# Designing a minibinder for TonB

The surface this binder covers on the energy transducer TonB, from Erythrobacteraceae, consists of an exposed β-strand, the helix beside it and nearby loops.

Target sequence: MPLEQAQWARRIIENYPSRALRQEQEGRVQFTVTVGTNGRVNACRITKSSGFPILDDAACRGMERYARFEPALDRSGNPVEGSWSTAVVYAIN

Starting binder, 94 residues: MKALILLFSKGEDGKMRIMLVIPVEVEYNDREIEILLETIRDLLKGKVSEELIEELVSAFRKFLKKSSQEEIQKFLEKTNGKTVEEFIEALKKQ

Folding the sequences together gives this model.
Amino acid sequence: MPLEQAQWARRIIENYPSRALRQEQEGRVQFTVTVGTNGRVNACRITKSSGFPILDDAACRGMERYARFEPALDRSGNPVEGSWSTAVVYAIN
Amino acid sequence: MKALILLFSKGEDGKMRIMLVIPVEVEYNDREIEILLETIRDLLKGKVSEELIEELVSAFRKFLKKSSQEEIQKFLEKTNGKTVEEFIEALKKQ
Repeated sequence: MPLEQAQWARRIIENYPSRALRQEQEGRVQFTVTVGTNGRVNACRITKSSGFPILDDAACRGMERYARFEPALDRSGNPVEGSWSTAVVYAIN
Repeated sequence: MKALILLFSKGEDGKMRIMLVIPVEVEYNDREIEILLETIRDLLKGKVSEELIEELVSAFRKFLKKSSQEEIQKFLEKTNGKTVEEFIEALKKQ
């Protein structure tokens, strides 16, 4: 049984920008996301560009649109804002 | 086409934690495995010791090369949110 995260990750992959695909642009986007108390991404900051703005934007927009997280919890169990350092790798074989 | 999503977080205890999200039905060849491992190095560089990074990369490479896609997915589900050290120890038991 796939994880819920695997399901939303598939949506990000399927939303590979068509212009980048036609131009055979590949790369790794490194970024930090802020996850709000509702489990959604509410901020995304590129920390290392892929070299292609189309891929950089696709990674951040994909996380904002599709990613769903369990929110971070404080020591009392209350939801709090949290952050993740992350990467998306776009590869064409 | 393929994409891999890697998530690392620093918790209140100051320890790096791992959540790796990959498509369930994607099979990875040697090139893709090395891309994943290099991405892990880059994300952890400066955040944990180089020794710990190489230990993780070595153990994970071995696991990825010997394991089926189902075994990999089940392992990642079980290790979701563990510290880097805990993730390494879990890999060594495979």

The binder's first strand pairs with target residues Ser85 to Val89. Its second strand faces the target helix, while its own first helix lies over target Arg28 and Gln30. Residues belong to the binder unless marked as the target's.

All structures and effects here are computed predictions, unverified by experiment. Each design is made from the current lead and compared with it, beginning with the starting binder.

## Lys2 to Asn and Ala3 to Val

How do these replacements change affinity? Prediction: they probably leave it about the same.

Asn2 keeps the backbone hydrogen bond to target Ala91, which needs no particular side chain. Val3 still touches target Ile13 and adds Tyr90, but Ile5 and Leu6 lose contacts, perhaps offsetting this. The lead stays.

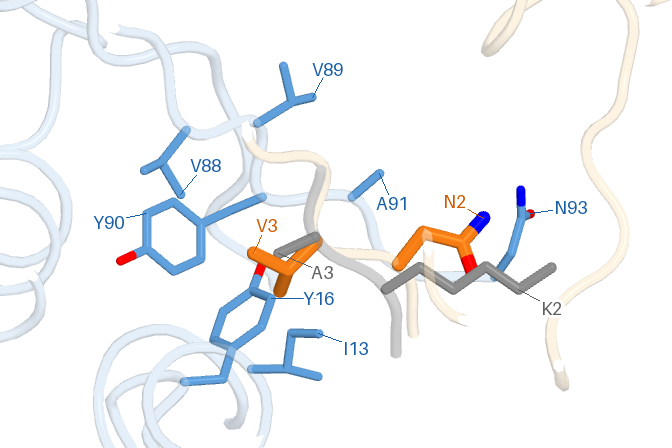
Lys2 to Asn and Ala3 to Val near target Ile13, Tyr90 and Ala91, with old side chains gray, new ones orange and target residues blue. In every panel, a dashed line is a polar contact in that particular model; the text counts only contacts that most of the models share.

## Leu4 to Tyr and Leu7 to Arg

If you tried this pair, what would you anticipate for binding? Prediction: a decline.

Leu4 lies against target Val89, and Leu7 against target Trp84 and Thr86. The variant cannot be placed reliably and is dropped. A charge beside the tryptophan may be costly, though either replacement could be responsible.

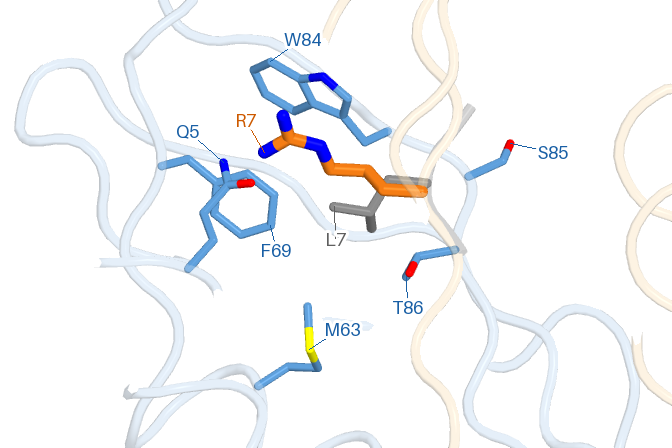
Leu7 to Arg near target Phe69, Trp84 and Thr86.

## Arg31 to Lys

Should this be considered a gain-of-binding variant? Prediction: no, it is roughly neutral.

Arg31, on the first helix, only grazes target Glu26, and lysine finds no lasting partner. There seems little to lose here, and the lead is unchanged.

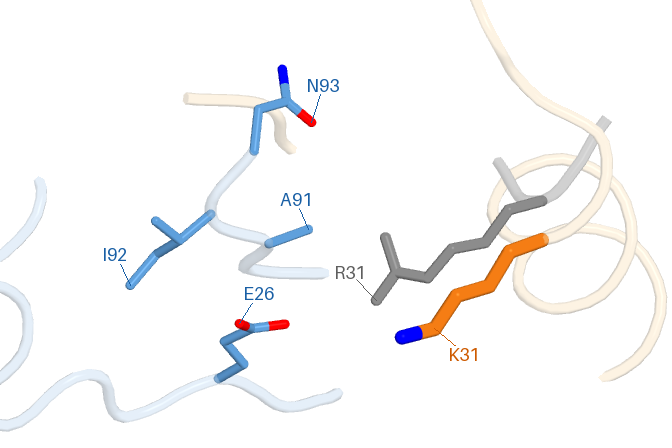
Arg31 to Lys near target Glu26 and Asn93.

## Ala3 to Trp

Is binding diminished in this variant? Prediction: no, it is about the same.

This loop position trades contact with target Ile13 for a backbone hydrogen bond to target Val89. The large ring finds no packing of its own, suggesting that bulk is merely tolerated. It is not kept.

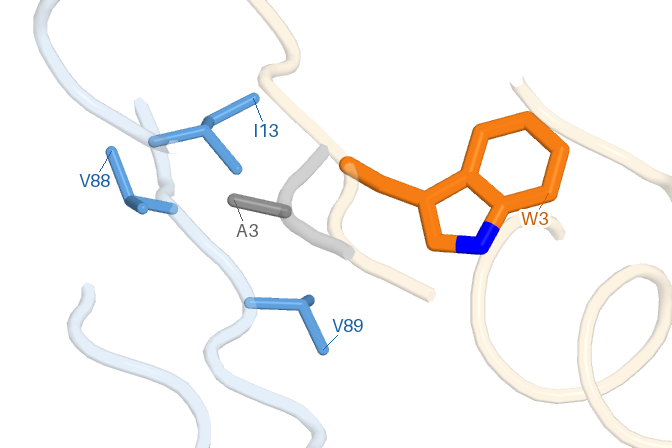
Ala3 to Trp near target Ile13 and Val89.

## Val24 to Phe and Ile35 to Leu

What do these replacements do to affinity? Prediction: probably very little.

Val24 brushes target Arg10, while Phe24 makes no consistent contact. On the helix, Leu35 rests on target Val89 as the similarly sized, nonpolar isoleucine does. The lead holds.

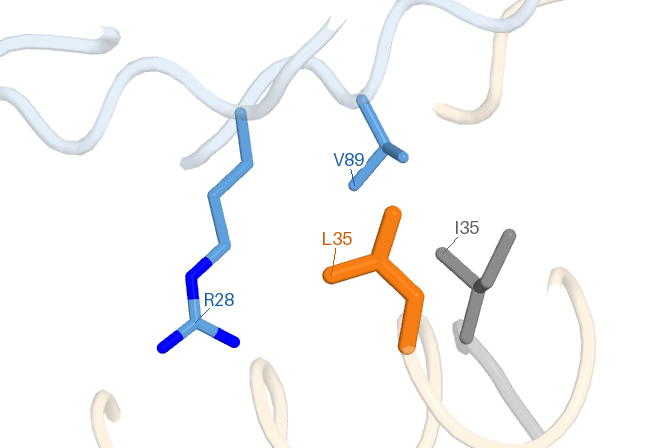
Ile35 to Leu near target Arg28 and Val89.

## Asn80 to Tyr

What outcome would you anticipate here? Prediction: a large decline in binding.

Asn80 sits in a loop and only skims target Gln5, yet tyrosine leaves the binding arrangement uncertain. So light a contact does not explain the loss, although the ring may crowd the target helix. Asn80 stays.

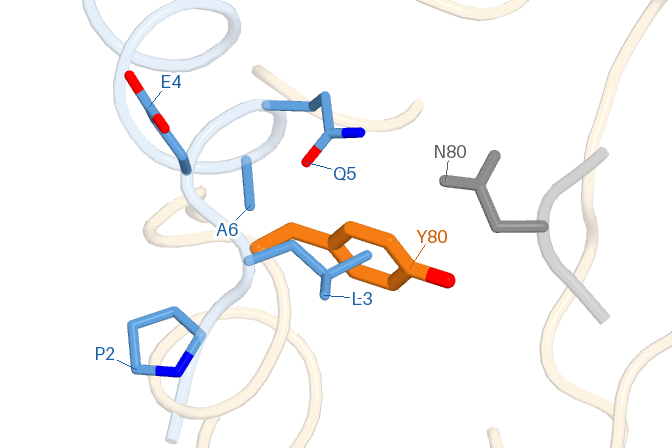
Asn80 to Tyr near target Glu4 and Gln5, with the variant laid onto the earlier design's pose.

## Leu7 to Phe and Ile35 to Ala

Does this count as a gain-of-binding variant? Prediction: no, it loses binding.

No dependable pose emerges, and the pair is discarded. A rigid ring may fit poorly where Leu7 meets target Trp84, or alanine may be too short to cover target Val89.

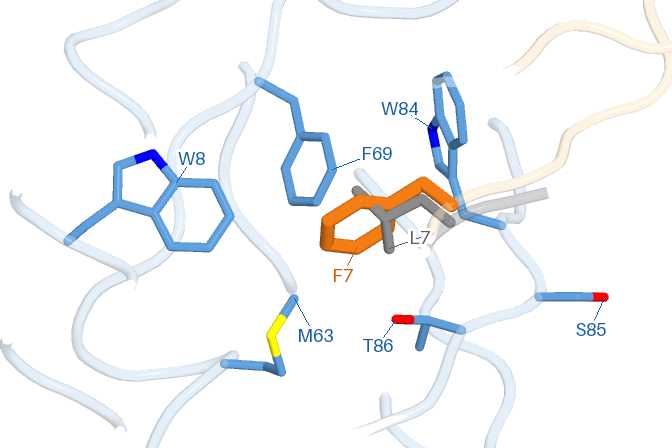
Leu7 to Phe near target Phe69, Trp84 and Thr86.

## Val21 to Phe

Does this replacement diminish binding? Prediction: no, it enhances it.

From the second strand, Val21 touches target Gln5 and Ala9. Phenylalanine keeps both and reaches target Trp8, probably burying more nonpolar helix surface. Ala3 also gains target Tyr90, while Leu6 loses a hydrogen bond to target Thr86 and Asp42 a salt bridge to target Lys48. This design becomes the current lead.

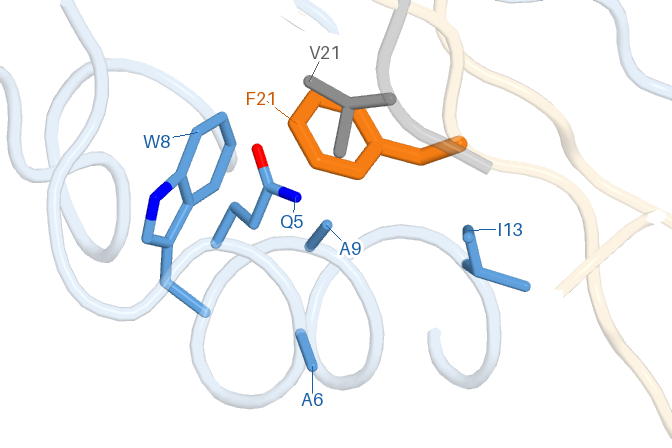
Val21 to Phe near target Gln5, Trp8 and Ala9.

## Ile5 to Arg

How does this replacement change affinity? Prediction: it probably lowers it greatly.

Ile5 nestles among target Ala9, Ile12, Ile13 and Val88, where helix meets strand. These nonpolar neighbours offer a charge no partner, which likely explains why the model cannot settle on a pose. Ile5 stays.

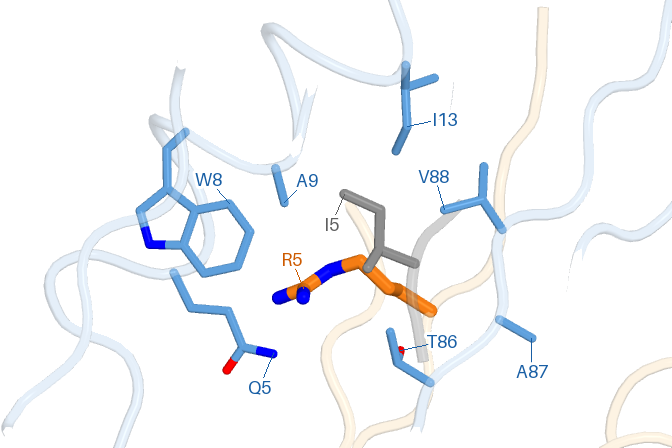
Ile5 to Arg near target Ala9, Ile13 and Val88.

## Thr39 to Glu

If you tried this, what would you expect for binding? Prediction: a steep decline.

Thr39, on the helix, lies against target Arg28 and hydrogen-bonds to it. Glutamate forms a salt bridge instead and touches target Val89. These attractive-looking contacts do not account for the loss, so a new salt bridge is no guarantee of progress. Thr39 is retained.

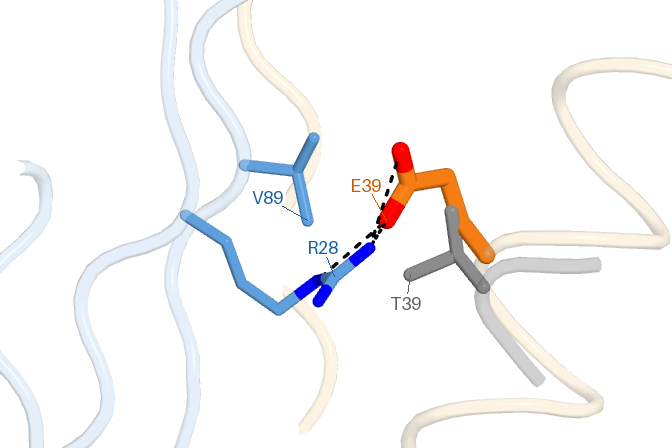
Thr39 to Glu near target Arg28 and Val89, with the old binder laid onto the new pose.

## Phe21 to Tyr and Glu25 to Phe

Should this pair be considered a gain for binding? Prediction: no, it is a loss.

Tyr21 keeps target Ala9 but leaves Gln5 and Trp8 for Ala6 and Ile13. Phe25 gives up the loop's salt bridge with target Arg10. Either the shifted ring or the missing charge could matter, and neither replacement is kept.

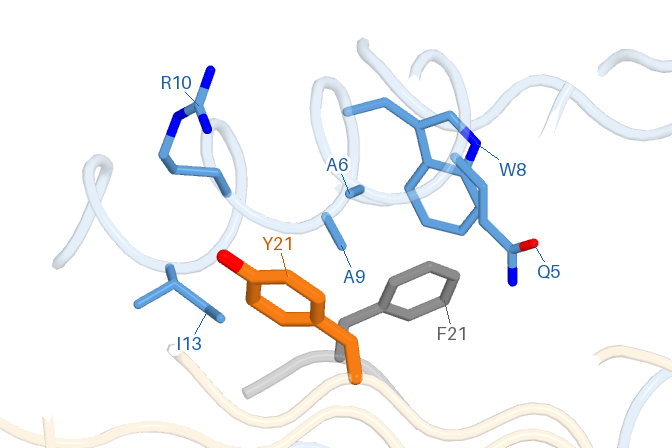
Phe21 to Tyr near target Trp8, Ala9 and Ile13.

## Leu7 to Glu and Phe21 to Asp

Is binding diminished in this variant? Prediction: yes, severely.

In the current lead, Leu7 touches target Phe69, Trp84 and Thr86, and Phe21 covers target Trp8. Acids are costly to strip of water against such aromatic surfaces, a plausible reason that no reliable complex appears. The lead stands.

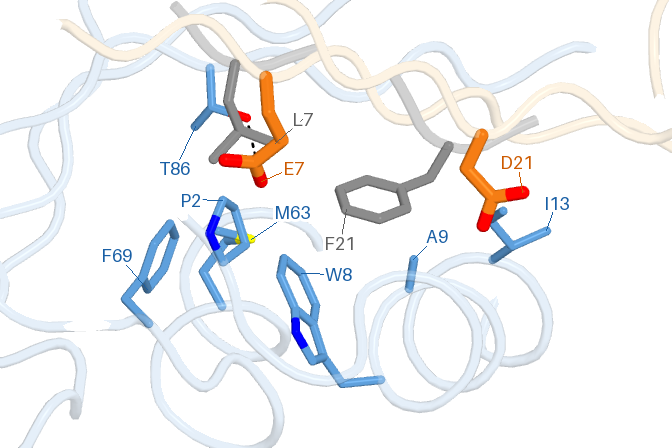
Leu7 to Glu and Phe21 to Asp near target Trp8, Phe69 and Thr86.

## Ile5 to Pro and Leu43 to Phe

How is affinity affected by this pair? Prediction: it probably falls sharply.

The pose becomes uncertain, and both are rejected. Proline removes Ile5's nonpolar reach and a backbone NH from the pairing strand. Phenylalanine may also crowd Leu43's place against target Gln30 and Ser85 to Ala87.

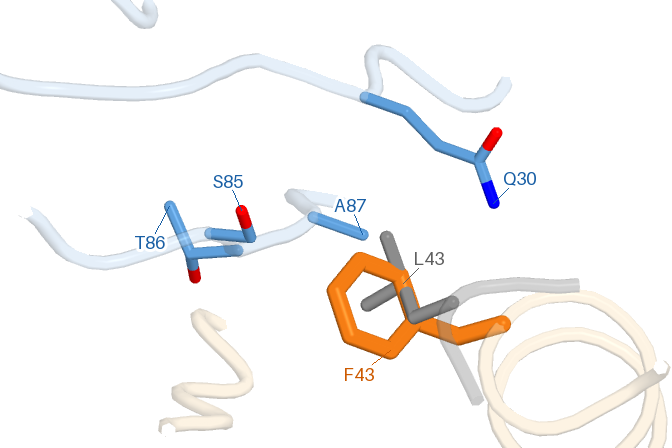
Leu43 to Phe near target Gln30, Thr86 and Ala87.

## Leu6 to Gly and Glu38 to Asp

What would you anticipate from these replacements? Prediction: a decline in binding.

Position 6 swaps its backbone hydrogen bond with target Ala87 for one to Thr86, and Leu4 loses its bond to target Val89. Flexible glycine may loosen the strand pairing. Asp38 bridges to target Arg28, which Glu38 hardly reaches, but the design is set aside.

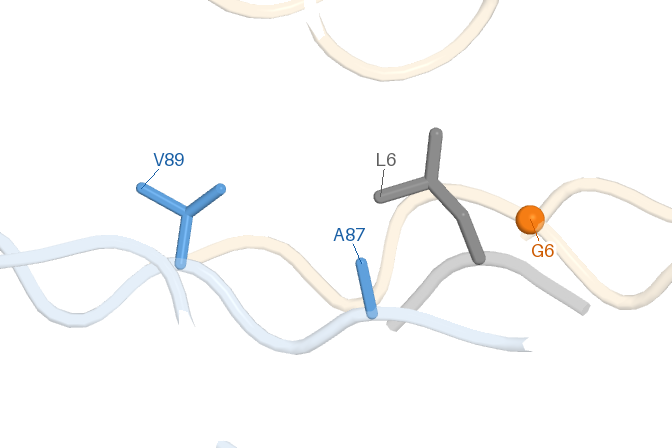
Leu6 to Gly near target Ala87 and Val89.

## Leu7 to Tyr and Phe8 to Leu

Is this a gain-of-binding variant? Prediction: no, it loses heavily.

Phe8 bonds to target Ser85 through its backbone, as leucine could too, yet no trustworthy pose results. Tyrosine may be too bulky for Leu7's place beside target Trp84, although the two effects cannot be separated. Neither is adopted.

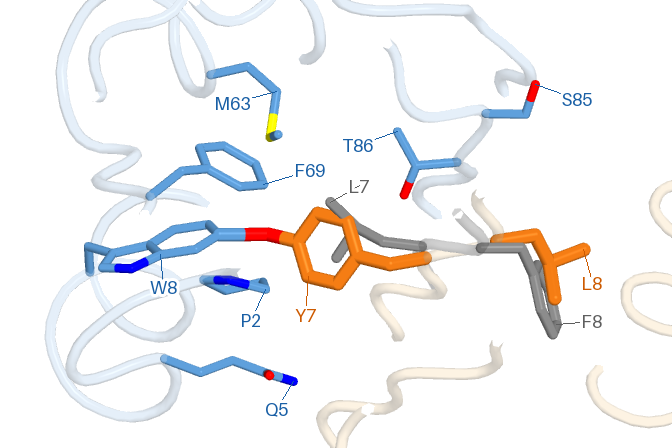
Leu7 to Tyr and Phe8 to Leu near target Phe69, Ser85 and Thr86.

## Leu6 to Ala and Phe21 to Val

Does this pair diminish binding? Prediction: yes, it does.

Ala6 keeps the backbone bond to target Ala87 and adds one to Thr86. Val21 retains target Ala9 but loses Gln5 and Trp8. That fits the earlier benefit of phenylalanine, though alanine may contribute. The lead remains.

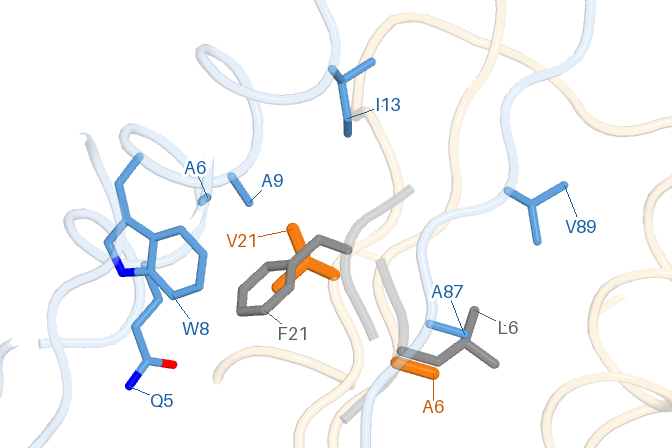
Leu6 to Ala and Phe21 to Val near target Trp8, Ala9 and Ala87.

## Ala3 to Ser and Leu6 to Val

How do these replacements change affinity? Prediction: they probably raise it.

Ser3 keeps target Ile13, loses Tyr90 and hydrogen-bonds to the backbone of Ala91. Val6 preserves the bond to target Ala87, and its branched shape suits a strand. Either could help, and together they form the new lead.

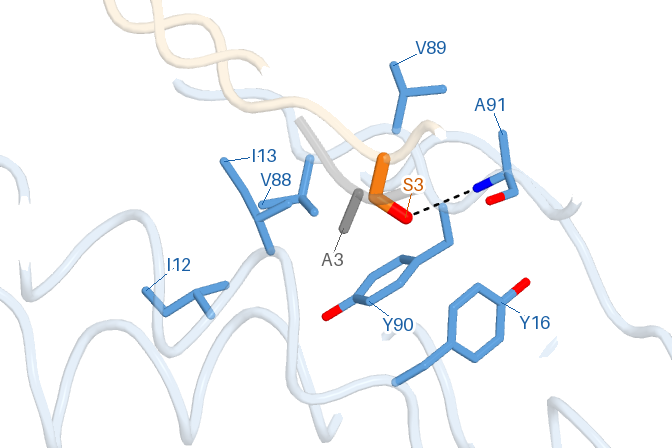
Ala3 to Ser near target Ile13, Tyr90 and Ala91.

## Leu4 to Phe and Glu38 to Arg

If you tried this pair, what would you anticipate? Prediction: improved binding.

Phe4 keeps leucine's backbone bond and packing with target Val89, while Arg38, like glutamate, scarcely meets target Arg28. Elsewhere, Met19 leaves target Phe69, Met19 and Phe21 reach target Pro2, and Asn80 hydrogen-bonds to target Gln5. The replaced residues' own contacts do not explain the gain. Both are carried forward.

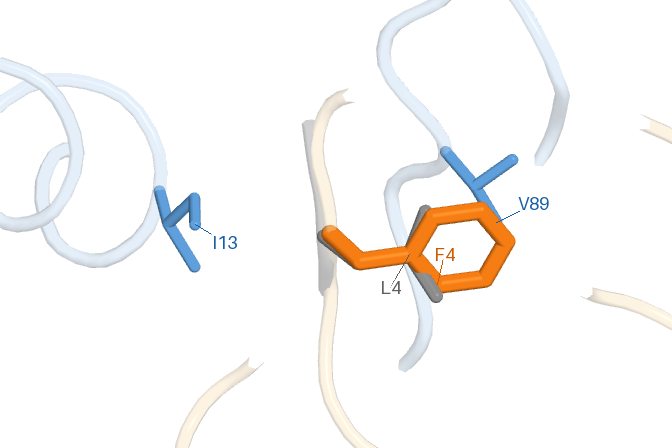
Leu4 to Phe near target Ile13 and Val89.

## What this target wants

The best design carries Ser3, Phe4, Val6, Phe21 and Arg38. It has a confidently modelled interface and is predicted to bind far better than the start.

Final sequence: MKSFIVLFSKGEDGKMRIMLFIPVEVEYNDREIEILLRTIRDLLKGKVSEELIEELVSAFRKFLKKSSQEEIQKFLEKTNGKTVEEFIEALKKQ

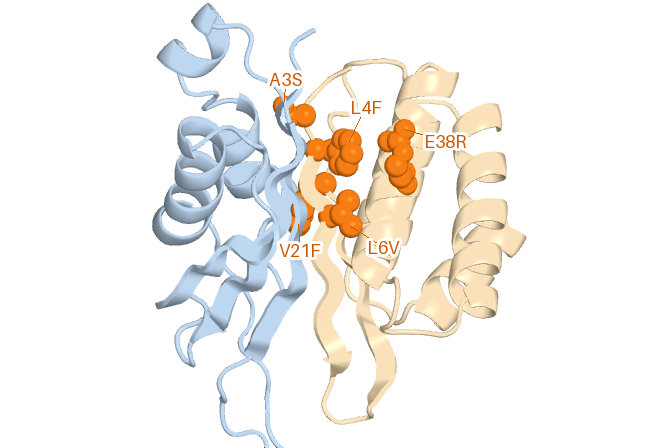
The final complex, with the target pale blue, the binder pale orange and side chains that differ from the start as orange spheres.

The predictions favor a regular strand in which positions 4, 6 and 8 make backbone hydrogen bonds to target Val89, Ala87 and Ser85. Between them, they favor aliphatic side chains: Ile5 against target Ile12, Ile13 and Val88, and Leu7 against target Phe69 and Trp84. Phe21 over target Trp8 is the one gain traced to a single replacement. Ser3, Phe4, Val6 and Arg38 are supported only as pairs.

Around this core, the favored design keeps Thr39 and Asp42 at target Arg28, Leu43 on target Gln30 and Ala87, Glu25 at target Arg10, and Asn80 at target Gln5.

The predictions argue against Arg5, Glu39 and Tyr80. With less certainty, because other replacements accompany them, they also disfavor Pro5, Gly6, Asp21 and charged or aromatic residues at position 7.